# Reading the interface between a minibinder and an EndoU nuclease domain

The target is a bacterial EndoU nuclease domain-containing protein from Pseudomonadaceae: MASLFSPGRGAGSKPSESGAKTTGKDYVDILSPDAKQHILYGDKPGSGGHMWPGQPGKTVFPQSWSADKIVHEVGDIATSPSTKWYAQTGTGGIYTGKGDPAKWVAYEVRDGVRMRVVYQPATGKVITAFPDNAPIPPYKPIK

The starting design is an 85-residue helical minibinder: NKIEKMLFAQADLPVDFEEKLRKENLLEDKKAAKKLKKKYLKKFEKTLKEYGFSKKAIKSFIDMFEDELEFAVEVMIEYLKMLQQ

Predicted starting complex, target first:
């Protein structure tokens, strides 16, 4: 099945290897305005996101974390060479066995908050991130 | 862009699904995962319709999302089996 998605800048590699900008607080190459909206405020008016106070059913970053702080930590995790990625879908490729764009996931602790960051290598973009203390499934590591 | 909004709209649904799945007795209740999967597919379909995707595009995205949810079930079952060892 042909991909439904066009590659973005840096697509097809780990974020740290893609030439994505690692300077500045806004991480424009890897975190689109829509991704920031999704993470911070949700996808619909009144839906709420992961920025305090959030909404029922979503994990929420500490009240002390500003929007800029959240964006910085997500971008820093995503672009750090030390970040370990795991296959949330598929077995480690850019696409799953059925040809769908794969999702990779990372877990990192920042200032006492364990964060889950989800990256899609086919587009070169982070698609979500949030605090997550749930047991980590036995995803396969990305080599 | 519209495809990008679809990607972000589905981004938290698998995680919500995983959280609910952890509360299910998957090794004993064989229909729990299927019922929950249907619920999440309906949620995603509703969102895709709100974004104005065509029926053909919606079907393609739903098929992709179903595979993702099925993988999450497989990974969770494997995790539960590992805990029994």
């Amino acid at each position: 099945m042909a991909s439904l998605f066009s590659p973005g800048r840096g697509a097809g590699s780990k974020p740290s290897e893609s030439g994505a900008k690692t300077t500045g607080k806004d991480y424009v190459d890897i975190l689109s305005p829509d991704a920031k909206q999704h993470i911070l405020y949700g996808d619909k008016p009144g839906s709420g996101g992961h920025m305090w106070p959030g909404q029922p059913g979503k994990t929420v970053f500490p009240q002390s974390w500003s929007a800029d702080k959240i964006v910085h930590e997500v971008g820093d995790i995503a672009t750090s060479p030390s970040t370990k990625w795991y296959a949330q879908t598929g077995t480690g490729g850019i696409y799953t066995g059925k040809g769908d764009p794969a999702k990779w996931v990372a877990y990192e602790v920042r200032d006492g908050v364990r964060m889950r960051v989800v990256y899609q290598p086919a587009t070169g973009k982070v698609i979500t991130a949030f605090p997550d203390n749930a047991p980590i499934p036995p995803y396969k590591p990305i080599k | 862009n519209k495809i990008e909004k679809m990607l972000f709209a589905q981004a938290d649904l698998p995680v919500d699904f995983e959280e609910k799945l952890r509360k299910e007795n998957l090794l004993e209740d064989k229909k729990a995962a299927k019922k929950l999967k249907k619920k999440y597919l309906k949620k995603f379909e509703k969102t895709l319709k709100e974004y104005g995707f065509s029926k053909k595009a919606i079907k393609s995205f739903i098929d992709m999302f179903e595979d993702e949810l099925e993988f999450a079930v497989e990974v969770m079952i494997e995790y539960l089996k590992m805990l029994q060892q």

Binder helices 1 and 3 cover most of the site. On the target, it includes a hydrophobic patch at L4 and F5, a surface around H38 and I127, the positive side chains K103 and R116, and a proline-rich loop from P135 to Y139. Every structure and outcome here is a computational prediction, not a laboratory measurement. The starting design is the first running best.

## Trial 1: V75M

Problem: V75, in binder helix 3, rests against target P137, P138 and Y139. Would V75M be predicted to bind any differently from the running best?

Solution: Yes, far more weakly, and V75 stays. The variant has no reliable placement on the target. The rigid, proline-rich loop probably accommodates compact valine more easily than long methionine.

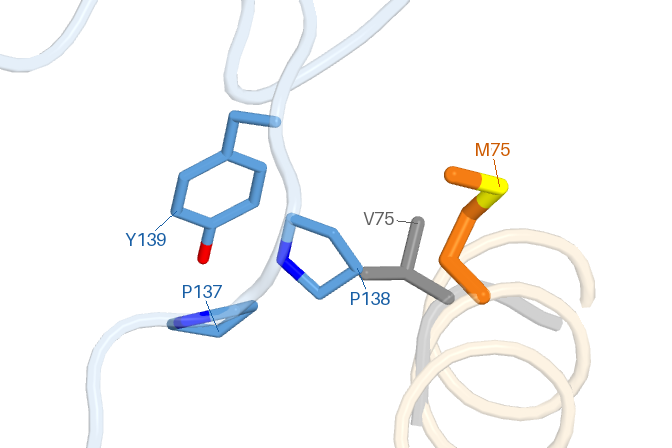
V75M is overlaid on the earlier pose, with the old side chain gray, the new one orange, and target P137, P138 and Y139 blue. Dashes in these pictures mark polar contacts in a single prediction; a bond that most other predictions lack is treated as absent in the text.

## Trial 2: D16N and E68G

Problem: Binder D16, in helix 1, grazes target G57. Binder E68, in helix 3, hydrogen-bonds to target Q88, touches T89 and forms a salt bridge with K103. Is the D16N/E68G variant expected to hold on as well as before?

Solution: No, its predicted hold is far weaker, and neither change is kept. The pose becomes uncertain. Glycine removes glutamate's polar contacts and can loosen a helix, making E68G the likelier cause, though it is not isolated.

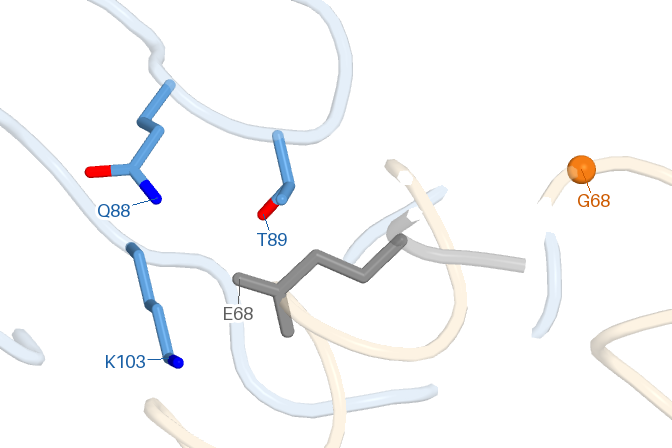
E68G is overlaid on the earlier pose beside target Q88, T89 and K103.

## Trial 3: A11G and Y51K

Problem: Binder A11, in helix 1, sits against target T128, while binder Y51, in helix 2, brushes target D43. Can you say whether A11G with Y51K improves predicted attachment?

Solution: No, predicted attachment is far poorer, and both are dropped. No dependable pose emerges. Glycine may cost a snug contact and helix stability, or losing tyrosine may disturb the binder's fold.

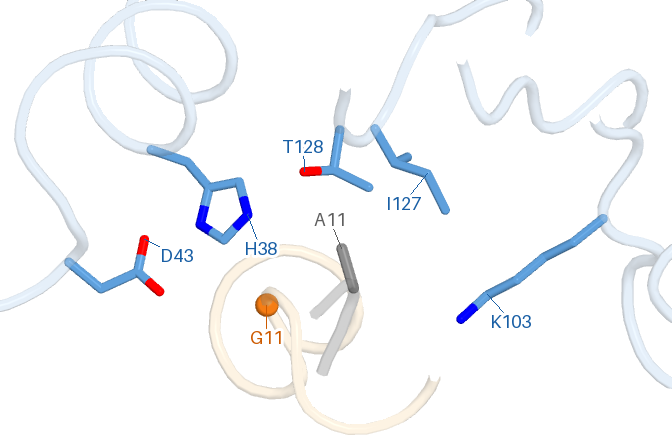
A11G is overlaid on the earlier pose near target H38, I127 and T128.

## Trial 4: A11M

Problem: Binder A11 offers target T128 a methyl group. True or false: A11M would boost predicted affinity.

Solution: False; predicted affinity falls sharply, and A11 stays. The binder cannot be placed with confidence. Methionine is probably too bulky where helix 1 lies so near the target.

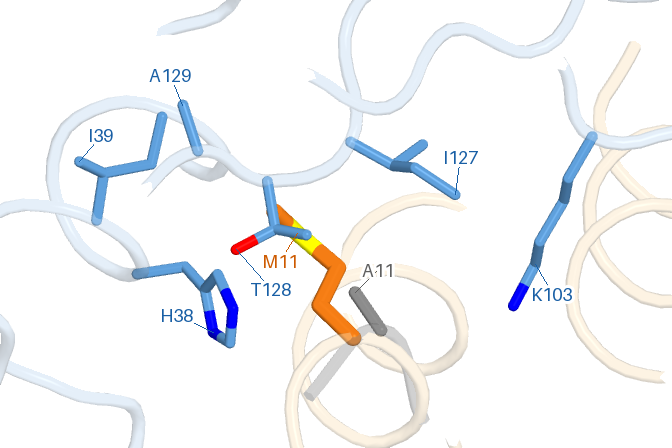
A11M is overlaid on the earlier pose near target H38, I39, I127 and T128.

## Trial 5: E18A

Problem: Binder E18, in helix 1, forms a salt bridge with target R116 and a hydrogen bond with Y139. Is the E18A variant expected to bind worse?

Solution: Yes, predicted binding is far worse, so E18 remains. The pose is unresolved. Alanine can make neither polar interaction, which suggests that they help anchor the helix.

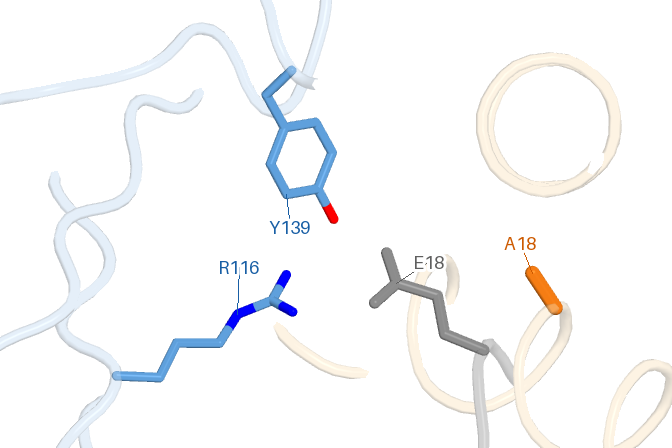
E18A is overlaid on the earlier pose beside target R116 and Y139.

## Trial 6: F8M and D12E

Problem: In helix 1, binder F8 nestles against target D34, A35, H38 and I127, with a backbone hydrogen bond to H38. Binder D12 hydrogen-bonds to target H38, H50 and T128 and touches F130. Would F8M with D12E alter predicted binding?

Solution: Yes, predicted binding weakens, and neither is kept. No trustworthy pose results. Losing the aromatic ring could loosen packing, and lengthening the acid could misalign its hydrogen bonds. Either or both may be responsible.

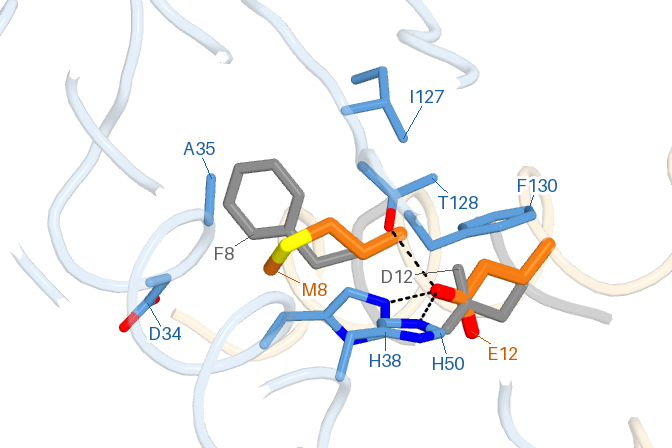
F8M and D12E appear with target D34, A35, H38, H50, I127, T128 and F130.

## Trial 7: D67E

Problem: Binder D67, in helix 3, forms a salt bridge with target K98 but lies near the target's negative D100. Is the D67E variant expected to hold on as well as before?

Solution: Yes, its predicted hold is even better, and it becomes the running best. E67 hydrogen-bonds to target T96 and lies against T96, K98 and D100. The salt bridge is gone and the like charge remains close, so the gain plausibly comes from glutamate's longer reach. Binder F71 also trades target Q88 for G90.

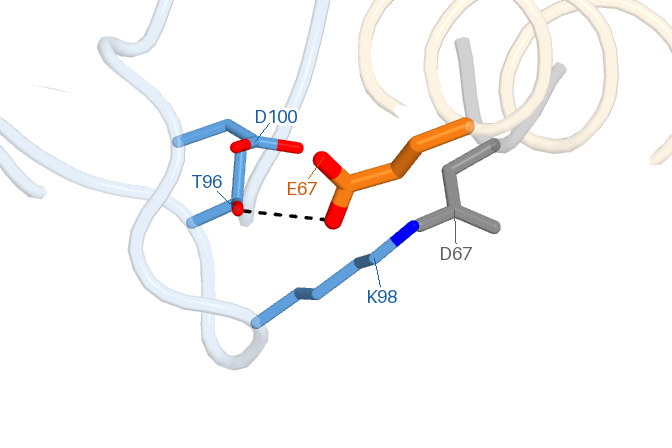
D67E appears with target T96, K98 and D100.

## Trial 8: L7E

Problem: Binder L7, in helix 1, contacts target F5 and I127. Can you say whether L7E improves predicted attachment?

Solution: No, predicted attachment is far weaker, and the change is dropped. The binder's placement becomes doubtful. In this design, exchanging hydrophobic packing for a charge apparently costs more than any polar contacts repay.

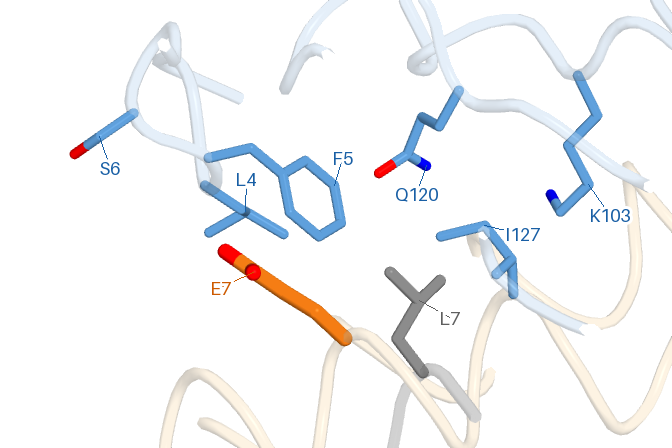
L7E appears with target F5, K103, Q120 and I127.

## Trial 9: I3T

Problem: Binder I3, near the start of helix 1, touches target L4 and F5. True or false: I3T would boost predicted affinity.

Solution: True, predicted affinity rises, and I3T joins D67E in the running best. The smaller, more polar threonine touches the same residues, so the contacts do not explain the gain.

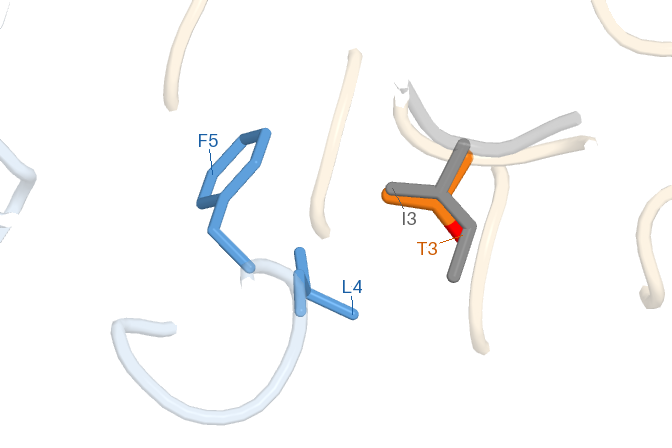
I3T appears with target L4 and F5.

## Trial 10: V75M

Problem: With I3T and D67E in place, binder V75 still meets target P137, P138 and Y139. Is the V75M variant expected to bind worse here?

Solution: Yes, predicted binding is far worse, and valine stays. Again no reliable pose forms, supporting the idea that space beside this loop is limited.

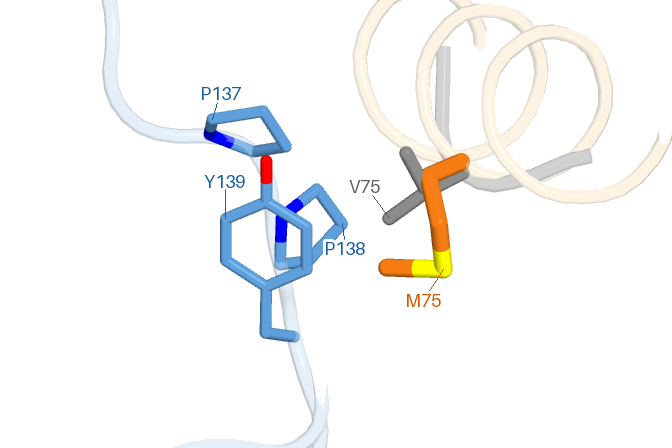
V75M is overlaid on the earlier pose beside target P137, P138 and Y139.

## Trial 11: L7E and F71V

Problem: Binder L7 touches target F5 and I127, while binder F71, in helix 3, covers target T89, G90 and T96. Would L7E with F71V alter predicted binding?

Solution: Yes, predicted binding is far weaker, and both are dropped. The binder shifts, leaving E7 without a consistent partner and V71 against target V118. Binder F8 loses its hydrogen bond to target H38 and its contact with I127, and binder A11 leaves target T128. Since L7E was harmful alone, the part played by F71V is unclear.

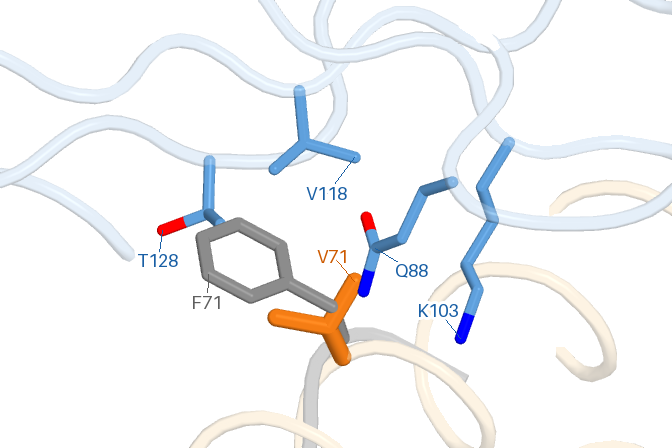
F71V appears near target Q88, K103, V118 and T128, with the old binder overlaid on the new pose.

## Trial 12: L7E and V75M

Problem: Binder L7 meets target F5 and I127, and binder V75 meets the target's proline-rich loop. Is the L7E/V75M variant expected to hold on as well as before?

Solution: No, its predicted hold is far weaker, and the running best stands. The pose is uncertain. Each change was harmful separately, and neither appears to compensate for the other.

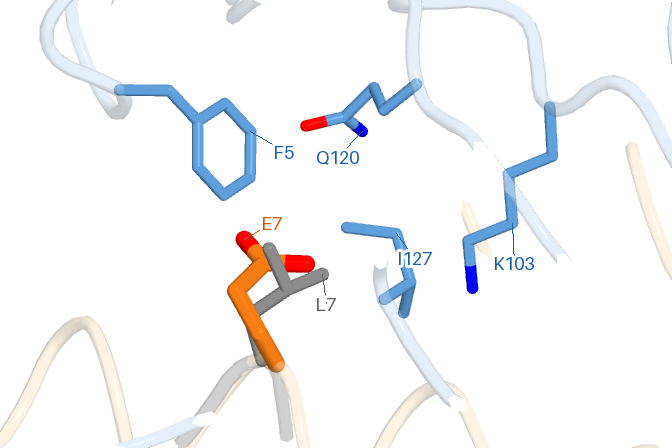
L7E is overlaid on the earlier pose near target F5, K103, Q120 and I127.

## Trial 13: L7E and P14F

Problem: Binder L7 lies against target F5 and I127. Farther along helix 1, binder P14 only skims target Q88. Can you say whether L7E with P14F improves predicted attachment?

Solution: Yes, predicted attachment is far better, and both enter the running best. E7 forms a salt bridge with target K103, hydrogen-bonds to Q120 and touches I127, while binder F14 presses against target Q88. Binder N1, E4 and M6 gain contacts with target D34, S32 and F5, respectively. Binder F8 loses its backbone hydrogen bond, and A11 parts from target I127 and T128.

Replacing proline may regularize helix 1 while adding aromatic packing, allowing E7 to reach polar partners. That would fit the poor showing of L7E without P14F, but P14F is not tested alone.

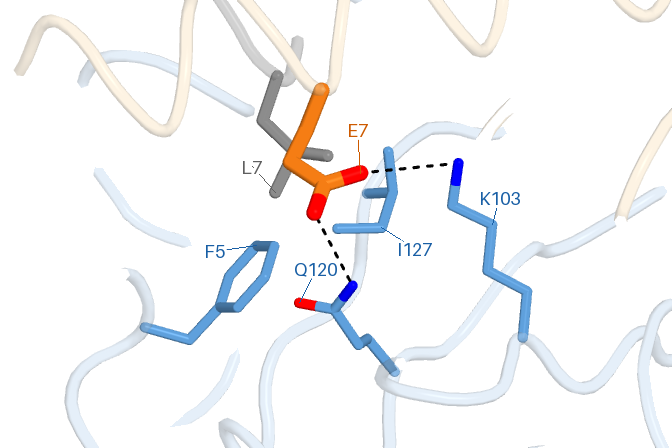
L7E appears with target F5, K103, Q120 and I127.

## Trial 14: K56R

Problem: Binder K56, in helix 3, leans on target M1. True or false: K56R would boost predicted affinity.

Solution: False; predicted affinity stays about level, and K56 remains. Arginine makes no lasting target contact, while binder F71 regains target Q88. The contact with the target's terminus probably contributes little.

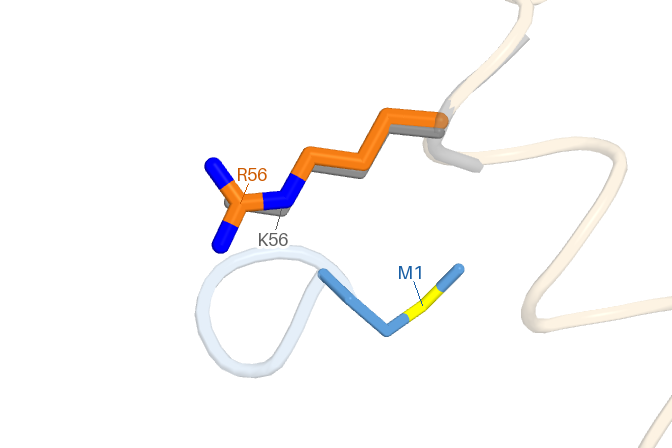
K56R appears with target M1.

## Trial 15: R22V and M64I

Problem: Binder R22, in helix 1, touches target P135. Binder M64, in helix 3, reaches target F5 and D100. Is the R22V/M64I variant expected to bind worse?

Solution: Yes, predicted binding is far worse, and both are dropped. V22 has no stable target partner, and I64 keeps only target D100. Binder T3 and M6 also lose target F5, and binder F61 loses target L4. Shorter, branched side chains may loosen both the loop contact and the hydrophobic cluster, though their effects cannot be separated.

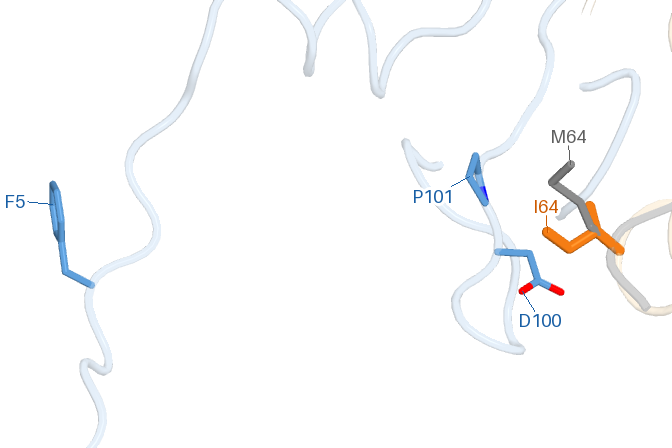
M64I appears with target F5, D100 and P101.

## Trial 16: F8Y

Problem: Binder F8 sits among target D34, A35, H38 and I127. Would F8Y be predicted to bind any differently from the running best?

Solution: No, predicted binding is essentially unchanged, and F8 stays. Tyrosine keeps those contacts, reaches target D43 and hydrogen-bonds to the backbone of target A35, while binder E7 loses target I127. The shared aromatic ring seems to matter more than the hydroxyl.

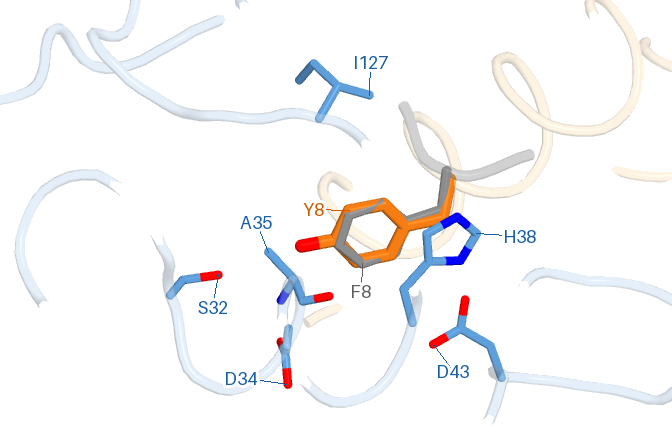
F8Y appears with target D34, A35, H38, D43 and I127.

## Trial 17: E7L and T47V

Problem: Binder E7 pairs with target K103, hydrogen-bonds to Q120 and touches I127. Binder T47, in helix 2, grazes target K44. Is the E7L/T47V variant expected to hold on as well as before?

Solution: Yes, its predicted hold is about the same, and the running best stands. L7 rests on target F5 and Q120, and binder V47 still only grazes target K44. Among other adjustments, binder Q10 gains a hydrogen bond to target K103. With F14 present, either leucine or glutamate seems to serve at binder position 7. This points toward P14F as the main source of the gain in trial 13, although T47V complicates the comparison.

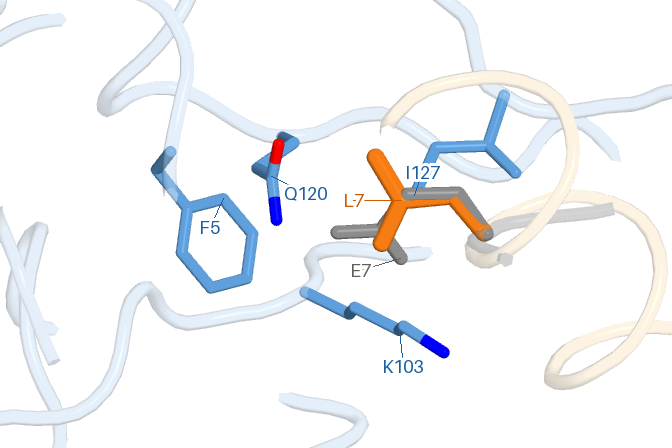
E7L appears with target F5, K103, Q120 and I127.

## The resulting design

The overall best comes from trial 13 and carries I3T, L7E, P14F and D67E. It is predicted to bind far better than the starting design, with a confidently modelled interface.

Its sequence is: NKTEKMEFAQADLFVDFEEKLRKENLLEDKKAAKKLKKKYLKKFEKTLKEYGFSKKAIKSFIDMFEEELEFAVEVMIEYLKMLQQ

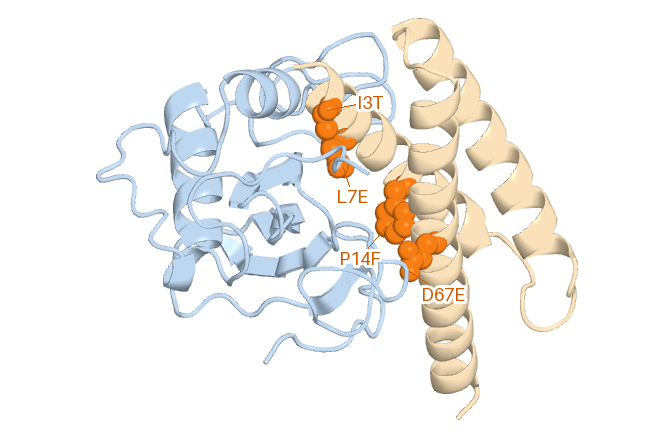
The final complex shows the target in pale blue, the binder in pale orange and the changed side chains as orange spheres.

## What this target wants from a binder

Along binder helix 1, the predictions favor an aromatic ring at position 8 against target H38 and I127, small alanine at 11, and glutamate at 18 for target R116 and Y139. They prefer threonine to isoleucine at binder position 3 and, in a paired change, phenylalanine to proline at 14. Glutamate at 7 is favored only alongside that phenylalanine, where leucine appears to do as well. Binder D12 is retained, ending with polar contacts to target S47, G48 and K58.

Along binder helix 3, the predictions favor glutamate at 67 to reach target T96 and compact valine at 75 against the proline-rich loop. Paired changes give less certain support for keeping binder M64 against target F5, binder E68 beside target K103, and binder F71 over target T89 and G90. The same holds for helix 1 residue R22 against target P135.

The predictions argue against methionine at binder positions 11 and 75, against removing the acid at 18 and, more tentatively, against glycine in the contacting helices. Added contacts alone do not guarantee stronger predicted binding, and a side chain's value can depend on other residues along its helix.